Designing a nanobody against the phosphohistidine phosphatase SixA

The target is SixA from Methanoregula: MDLYLLRHGKAGQSPGGFDDNTRPLTAEGKKEIRNAGRFLKKRKIRFDGIATSPLLRARETAEIVAKVTGAKEDPAIWDELAPNGDPDTLCYQASQYGDDAVLLLVGHEPSLAGLISRVIAREGSASVALGKGGLAKIRHFSFEHSPSGELQWLLTSGLLSEME

The starting binder is a nanobody: QVQLQESGGGLVQAGGSLRLSCAASGQTSGLAIMGWFRQAPGKEREFVALIFLLSGDTYYADSVQGRFTISRDNAETTVYLQMNSLKPEDTAVYYCAAETLVISRSGPDKVYWGQGTQVTVSS

The site combines target helices (Phe39, Lys42, Arg43, Leu159, Glu162, Met163), strands (Arg7, Lys137, Leu151 to Thr156) and loops (Glu109, Ser127 to Leu130). The nanobody meets it with its three CDR loops and part of its framework. Numbering is sequential along each chain and follows no antibody scheme, and edited residues always belong to the binder. All structures and effects on binding here are computed, not measured.

Problem: In CDR2, Asp57 forms a salt bridge with target Arg43; in CDR3, Ile103 rests against target Ser127. Does Asp57Gly + Ile103Tyr favour or disfavour binding?

Solution: It is predicted to disfavour binding strongly, and the candidate cannot be placed reliably. Glycine cannot keep the salt bridge, a likely cost, though tyrosine's bulk may contribute.

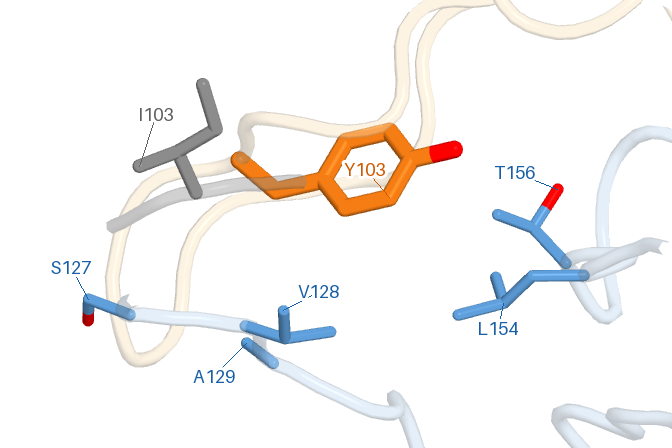
Ile103Tyr laid onto the earlier pose, with the old side chain gray, the new one orange, and target residues including Ser127 and Val128 blue. Each close-up shows one of several predicted models, with close polar atoms joined by dashes; the text goes by what most predictions agree on, which may be fewer bonds.

Problem: In CDR3, Glu99 hydrogen-bonds to target Thr156 and touches target Leu159, while Asp109 lies against the same threonine. Classify binding after Glu99Asp + Asp109Ser as increased, decreased or unchanged.

Solution: Predicted binding is greatly decreased, with no dependable pose. Aspartate may be too short for those hydrogen bonds, but neither edit is tested alone.

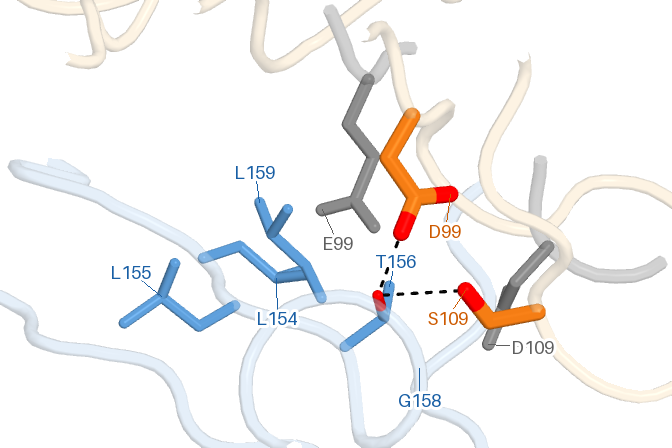
Glu99Asp + Asp109Ser beside target Thr156 and Leu159.

Problem: Asp57 pairs with target Arg43. Could you say whether Asp57Glu is likely to hurt the interaction?

Solution: No, it is predicted to help greatly, and this becomes the best design so far. The bridge persists, and target Lys42 gains a contact with binder Tyr59 and a salt bridge with binder Asp62. The extra methylene probably lets the charges pair while neighbouring residues settle closer.

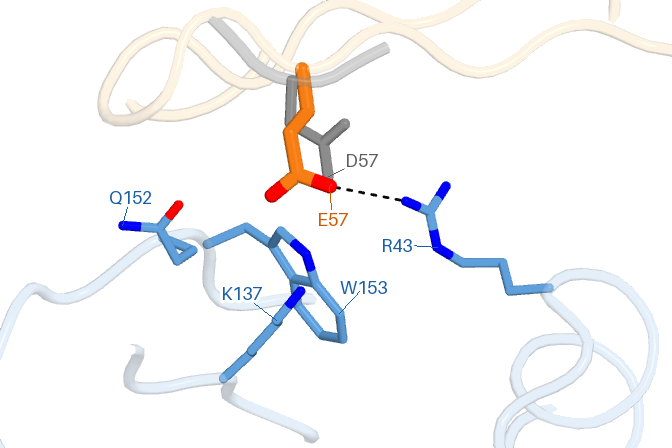
Asp57Glu among target Arg43, Lys137, Gln152 and Trp153.

Problem: Leu50 in CDR2 sits against target Met163, and Ile103 now grazes target Ser127. Comment on whether Leu50Gly + Ile103Met favours binding.

Solution: It strongly disfavours predicted binding, leaving the pose uncertain. Removing leucine plausibly opens a hydrophobic gap, although the other edit may share the blame.

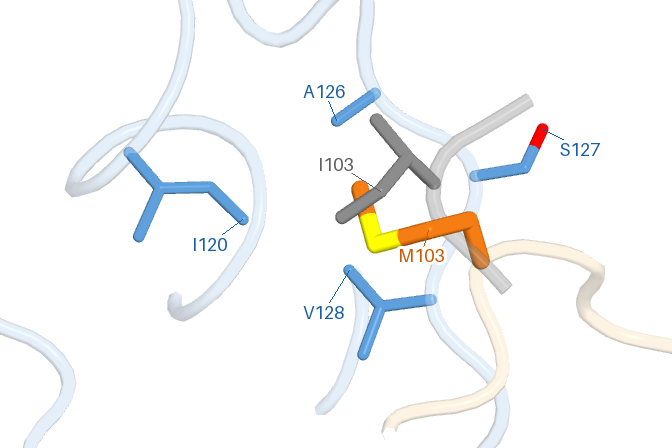
Ile103Met near target Ala126, Ser127 and Val128.

Problem: Glu57 bridges to target Arg43, while Gly107 in CDR3 has no lasting target contact. Classify the effect of Glu57Asp + Gly107Ala.

Solution: Computed binding is sharply decreased, and no convincing pose emerges. Undoing the helpful lengthening at 57 probably explains part of this; alanine's share is unknown.

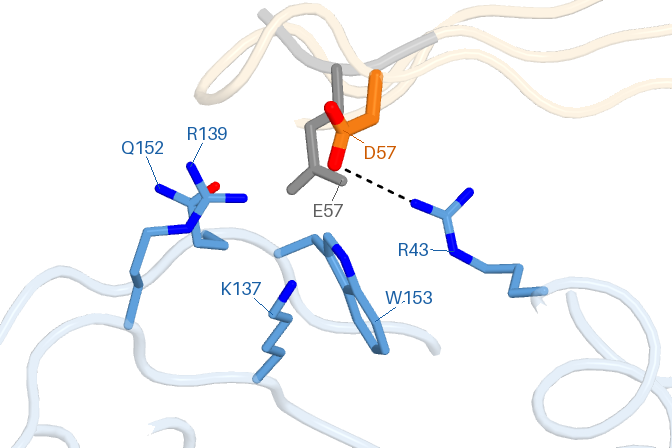
Glu57Asp near target Arg43, Lys137 and Trp153.

Problem: Phe52 in CDR2 nestles against target Phe39, Trp153 and Leu155. Is Phe52Glu likely to hurt the interaction?

Solution: Yes, the predicted harm is large, and the binder has no reliable placement. The likely cause is exchanging an aromatic ring for a charge in a hydrophobic patch.

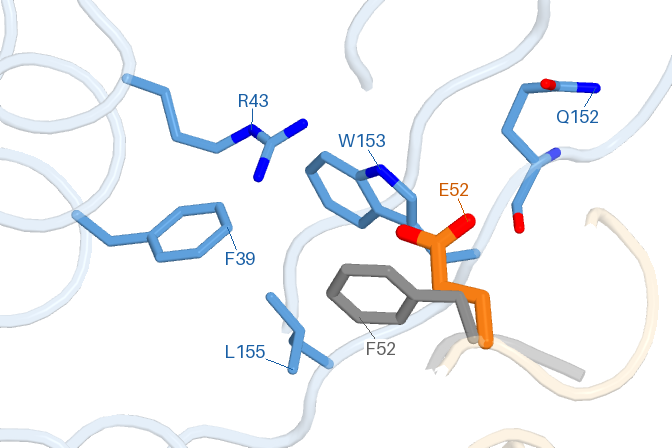
Phe52Glu laid onto the earlier pose, with target Phe39, Trp153 and Leu155.

Problem: In CDR3, Arg105 brushes target Ser127 and Val128, and Val111 contacts target Leu159. Does Arg105Glu + Val111Leu favour or disfavour binding?

Solution: It favours binding in the prediction, and both edits are kept. Glu105 forms a salt bridge with target Arg7 and Leu111 retains valine's contact, while binder Phe37 loses target Met163. The new charge pair is a plausible reason, though the edits are not separated.

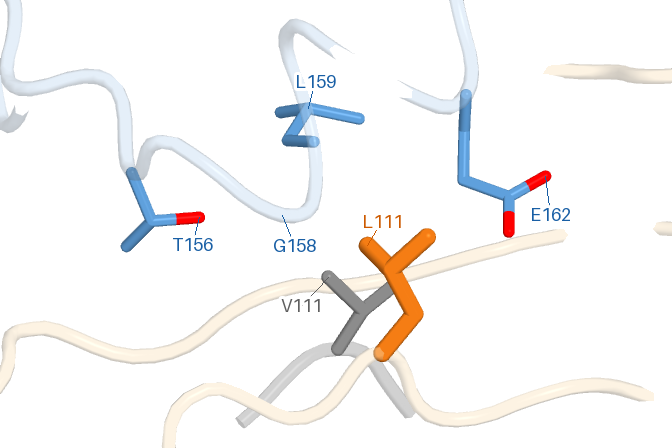
Val111Leu beside target Thr156, Leu159 and Glu162.

Problem: Val102 in CDR3 touches target Ala129, and their backbones share a hydrogen bond. Asp109 now hydrogen-bonds to target Thr156. Classify the effect of Val102Ala + Asp109Ala.

Solution: Modelled binding is increased, and both edits carry forward. Ala102 keeps both interactions, as a backbone bond needs no large side chain. Ala109 only skims target Thr156, and binder Leu111 leaves target Leu159, so the contacts do not explain the gain.

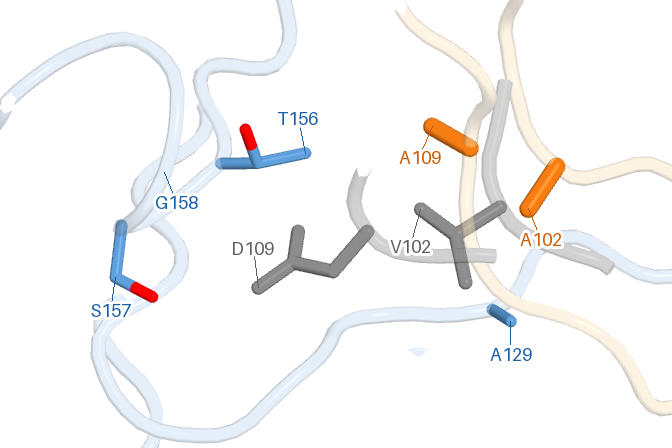
Val102Ala + Asp109Ala with target Ala129 and Thr156.

Problem: Phe52 still meets target Phe39, Trp153 and Leu155, and Leu101 in CDR3 leans on target Leu154. Would you expect Phe52Val + Leu101Tyr to hurt?

Solution: Yes, predicted binding falls steeply, without a trustworthy pose. Valine may underfill the ring's space, tyrosine may crowd its surroundings, or both.

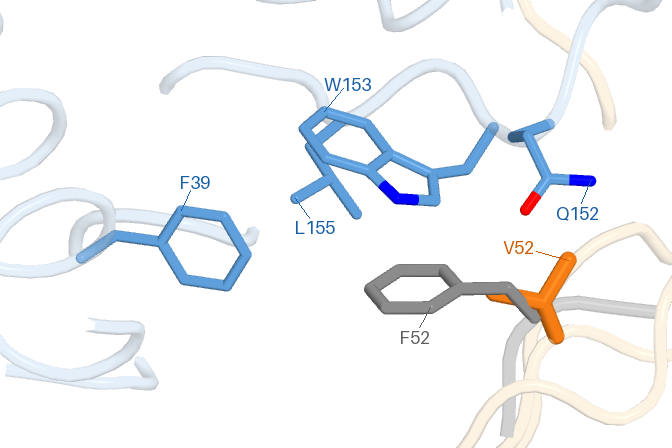
Phe52Val facing target Phe39, Trp153 and Leu155.

Problem: Ile103 hardly reaches target Ser127, and Gly107 has no regular partner. Comment on whether Ile103Leu + Gly107Glu favours binding.

Solution: It is predicted to favour binding, and both edits join the best design so far. Leu103 settles against target Ser127, while Glu107 finds no steady partner. The bridge from binder Glu105 to target Arg7, which had lapsed, returns, and binder Phe52 loses target Phe39. A small shift of CDR3 may underlie the gain.

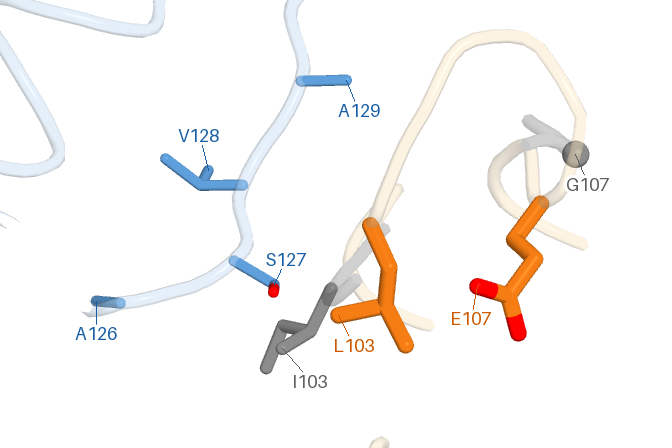
Ile103Leu + Gly107Glu with target Ala126 to Ala129.

Problem: Glu99 hydrogen-bonds to target Thr156 and touches target Leu159; Leu103 contacts target Ser127. Classify the effect of Glu99Val + Leu103Phe.

Solution: Predicted binding is decreased. Val99 keeps only target Leu159, and the backbone of Phe103 hydrogen-bonds to target Ser127. Losing the polar bond at 99 may matter, as may binder Tyr59 and Leu101 parting from target Lys42 and Leu154, respectively.

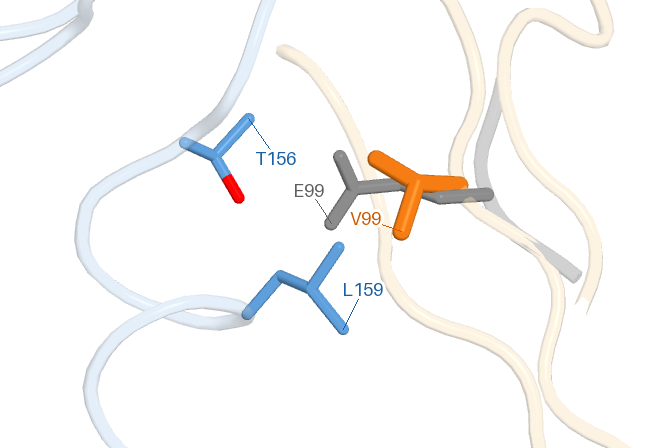
Glu99Val beside target Thr156 and Leu159.

Problem: Tyr59 in CDR2 lies among target Phe39, Lys42, Arg43 and Met163, and Leu103 meets target Ser127. Could you say whether Tyr59His + Leu103Ile is likely to hurt?

Solution: No, the predicted interaction stays about the same, and the edits are not adopted. Both positions keep their partners, and His59 adds a hydrogen bond to target Arg43. Histidine's ring seems able to stand in for tyrosine's.

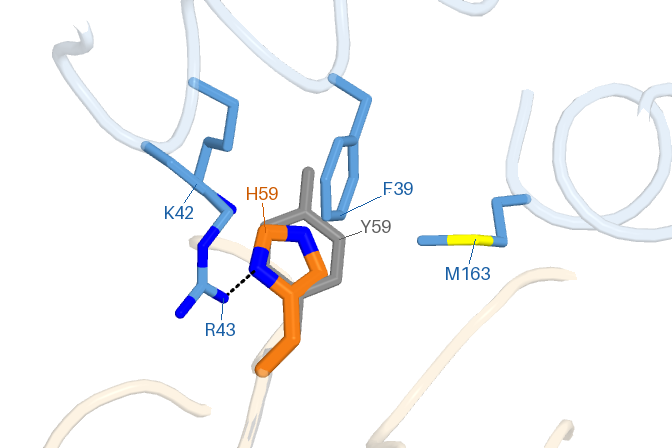
Tyr59His among target Phe39, Lys42, Arg43 and Met163.

Problem: Phe52 contacts target Trp153 and Leu155, and Glu105 pairs with target Arg7. Does Phe52Leu + Glu105Asp favour or disfavour binding?

Solution: It strongly disfavours modelled binding. Leu52 holds only target Trp153, and Asp105 loses the bridge. Binder Tyr59 gains a hydrogen bond to target Trp153 but leaves target Lys42 and Met163. Both replacements may simply lack reach.

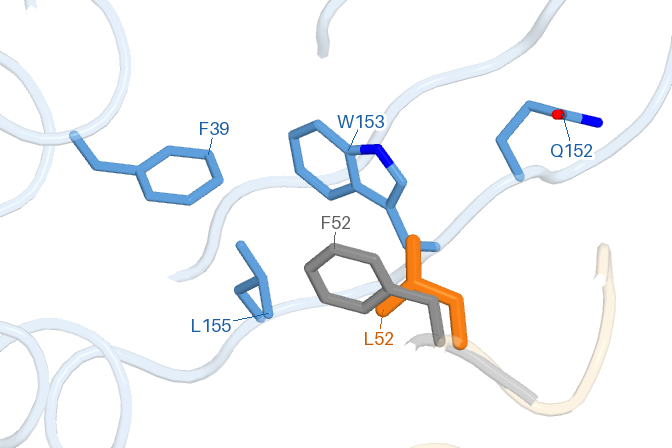
Phe52Leu near target Phe39, Trp153 and Leu155.

Problem: Leu103 rests against target Ser127. Classify the effect of Leu103Trp.

Solution: Computed binding is decreased. Trp103 keeps that contact, but binder Leu101 loses target Val128, suggesting that the large ring displaces its own loop.

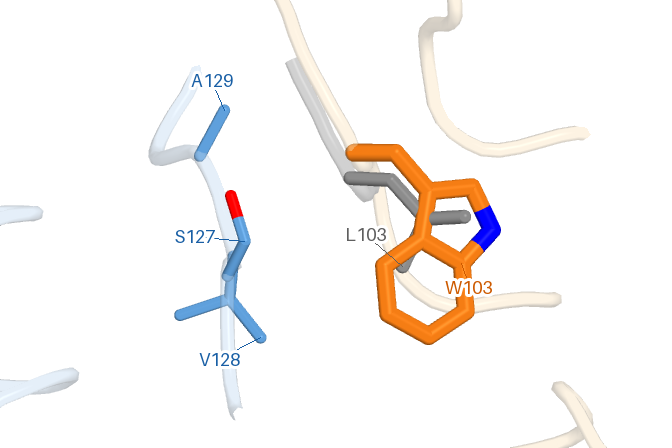
Leu103Trp beside target Ser127, Val128 and Ala129.

Problem: Ile33 in CDR1 touches target Leu159. Glu57 now bridges target Arg43 and Lys137 and hydrogen-bonds to target Trp153. Is Ile33Leu + Glu57Gly likely to hurt?

Solution: Yes, it is predicted to hurt badly. Leu33 preserves its contact, but Gly57 merely grazes target Gln152, and binder Leu54, Tyr59 and Leu101 also lose contacts. Removing the glutamate's polar network is the likelier cause.

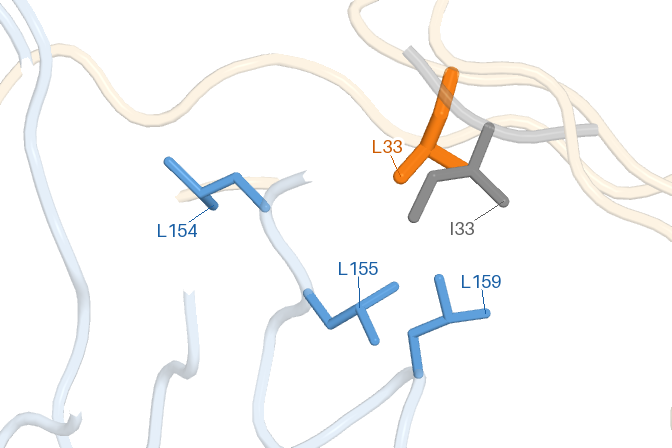
Ile33Leu near target Leu154, Leu155 and Leu159.

Problem: Ala102 touches target Ala129 and bonds to its backbone, while Glu105 pairs with target Arg7. Comment on whether Ala102Val + Glu105Gly favours binding.

Solution: It disfavours predicted binding. Val102 keeps alanine's interactions, but Gly105 has no stable partner and binder Leu103 leaves target Ser127. The missing salt bridge probably contributes.

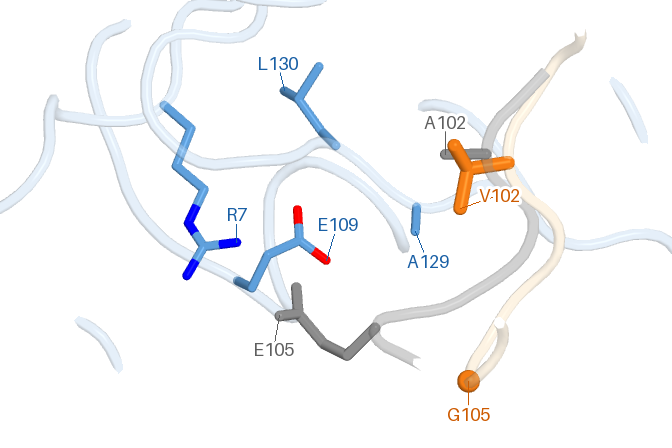
Ala102Val + Glu105Gly with target Arg7, Glu109, Ala129 and Leu130.

Problem: Leu101 lies against target Val128 and Leu154. Classify the effect of Leu101Gly.

Solution: Predicted binding is decreased. Gly101 makes no lasting contact, and a new one between binder Leu50 and target Leu159 apparently cannot replace the lost hydrophobic packing.

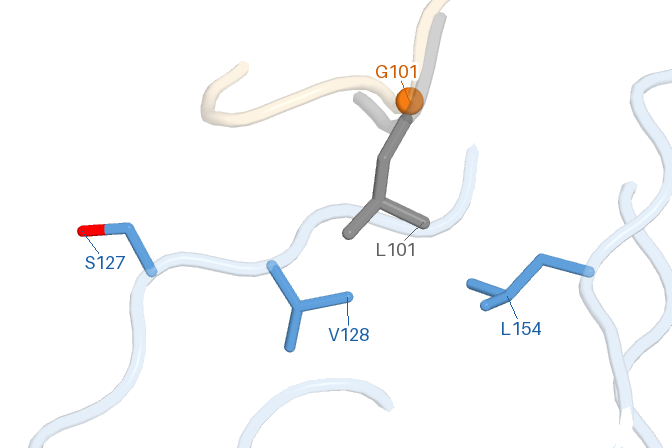
Leu101Gly near target Ser127, Val128 and Leu154.

The best design overall carries Asp57Glu + Val102Ala + Ile103Leu + Arg105Glu + Gly107Glu + Asp109Ala + Val111Leu. Its interface is confidently modelled, and its predicted binding is far better than that of the starting nanobody.

Its sequence is: QVQLQESGGGLVQAGGSLRLSCAASGQTSGLAIMGWFRQAPGKEREFVALIFLLSGETYYADSVQGRFTISRDNAETTVYLQMNSLKPEDTAVYYCAAETLALSESEPAKLYWGQGTQVTVSS

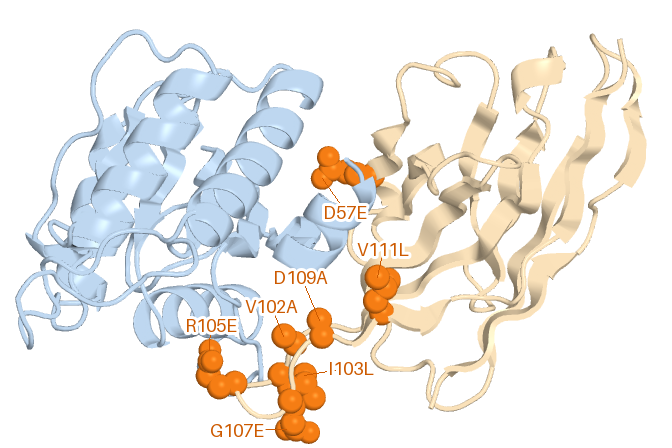
The whole final complex, with the target pale blue, the binder pale orange and side chains that differ from the start as orange spheres.

Against this target, the predictions favour a hydrophobic centre bordered by long acidic side chains. The centre wants binder Phe52 against target Trp153 and Leu155, and binder Leu101 against target Val128 and Leu154. Binder Ile33, Phe37, Phe47 and Leu50 cover target Leu159 and Met163, and a ring at binder position 59, tyrosine or possibly histidine, fits beside target Phe39 and Arg43.

Around that centre, the clearest preference is glutamate at binder position 57, reaching target Arg43, Lys137 and Trp153. Paired edits also support binder Glu99 at target Thr156 and binder Glu105 at target Arg7. In the binder, alanine suffices for the backbone bond at 102, and leucine or isoleucine suits 103. The predictions argue against shortening or removing those three glutamates, putting a charge or a smaller side chain at 52, stripping Leu101 or probably Leu50 to glycine, and placing tryptophan at 103.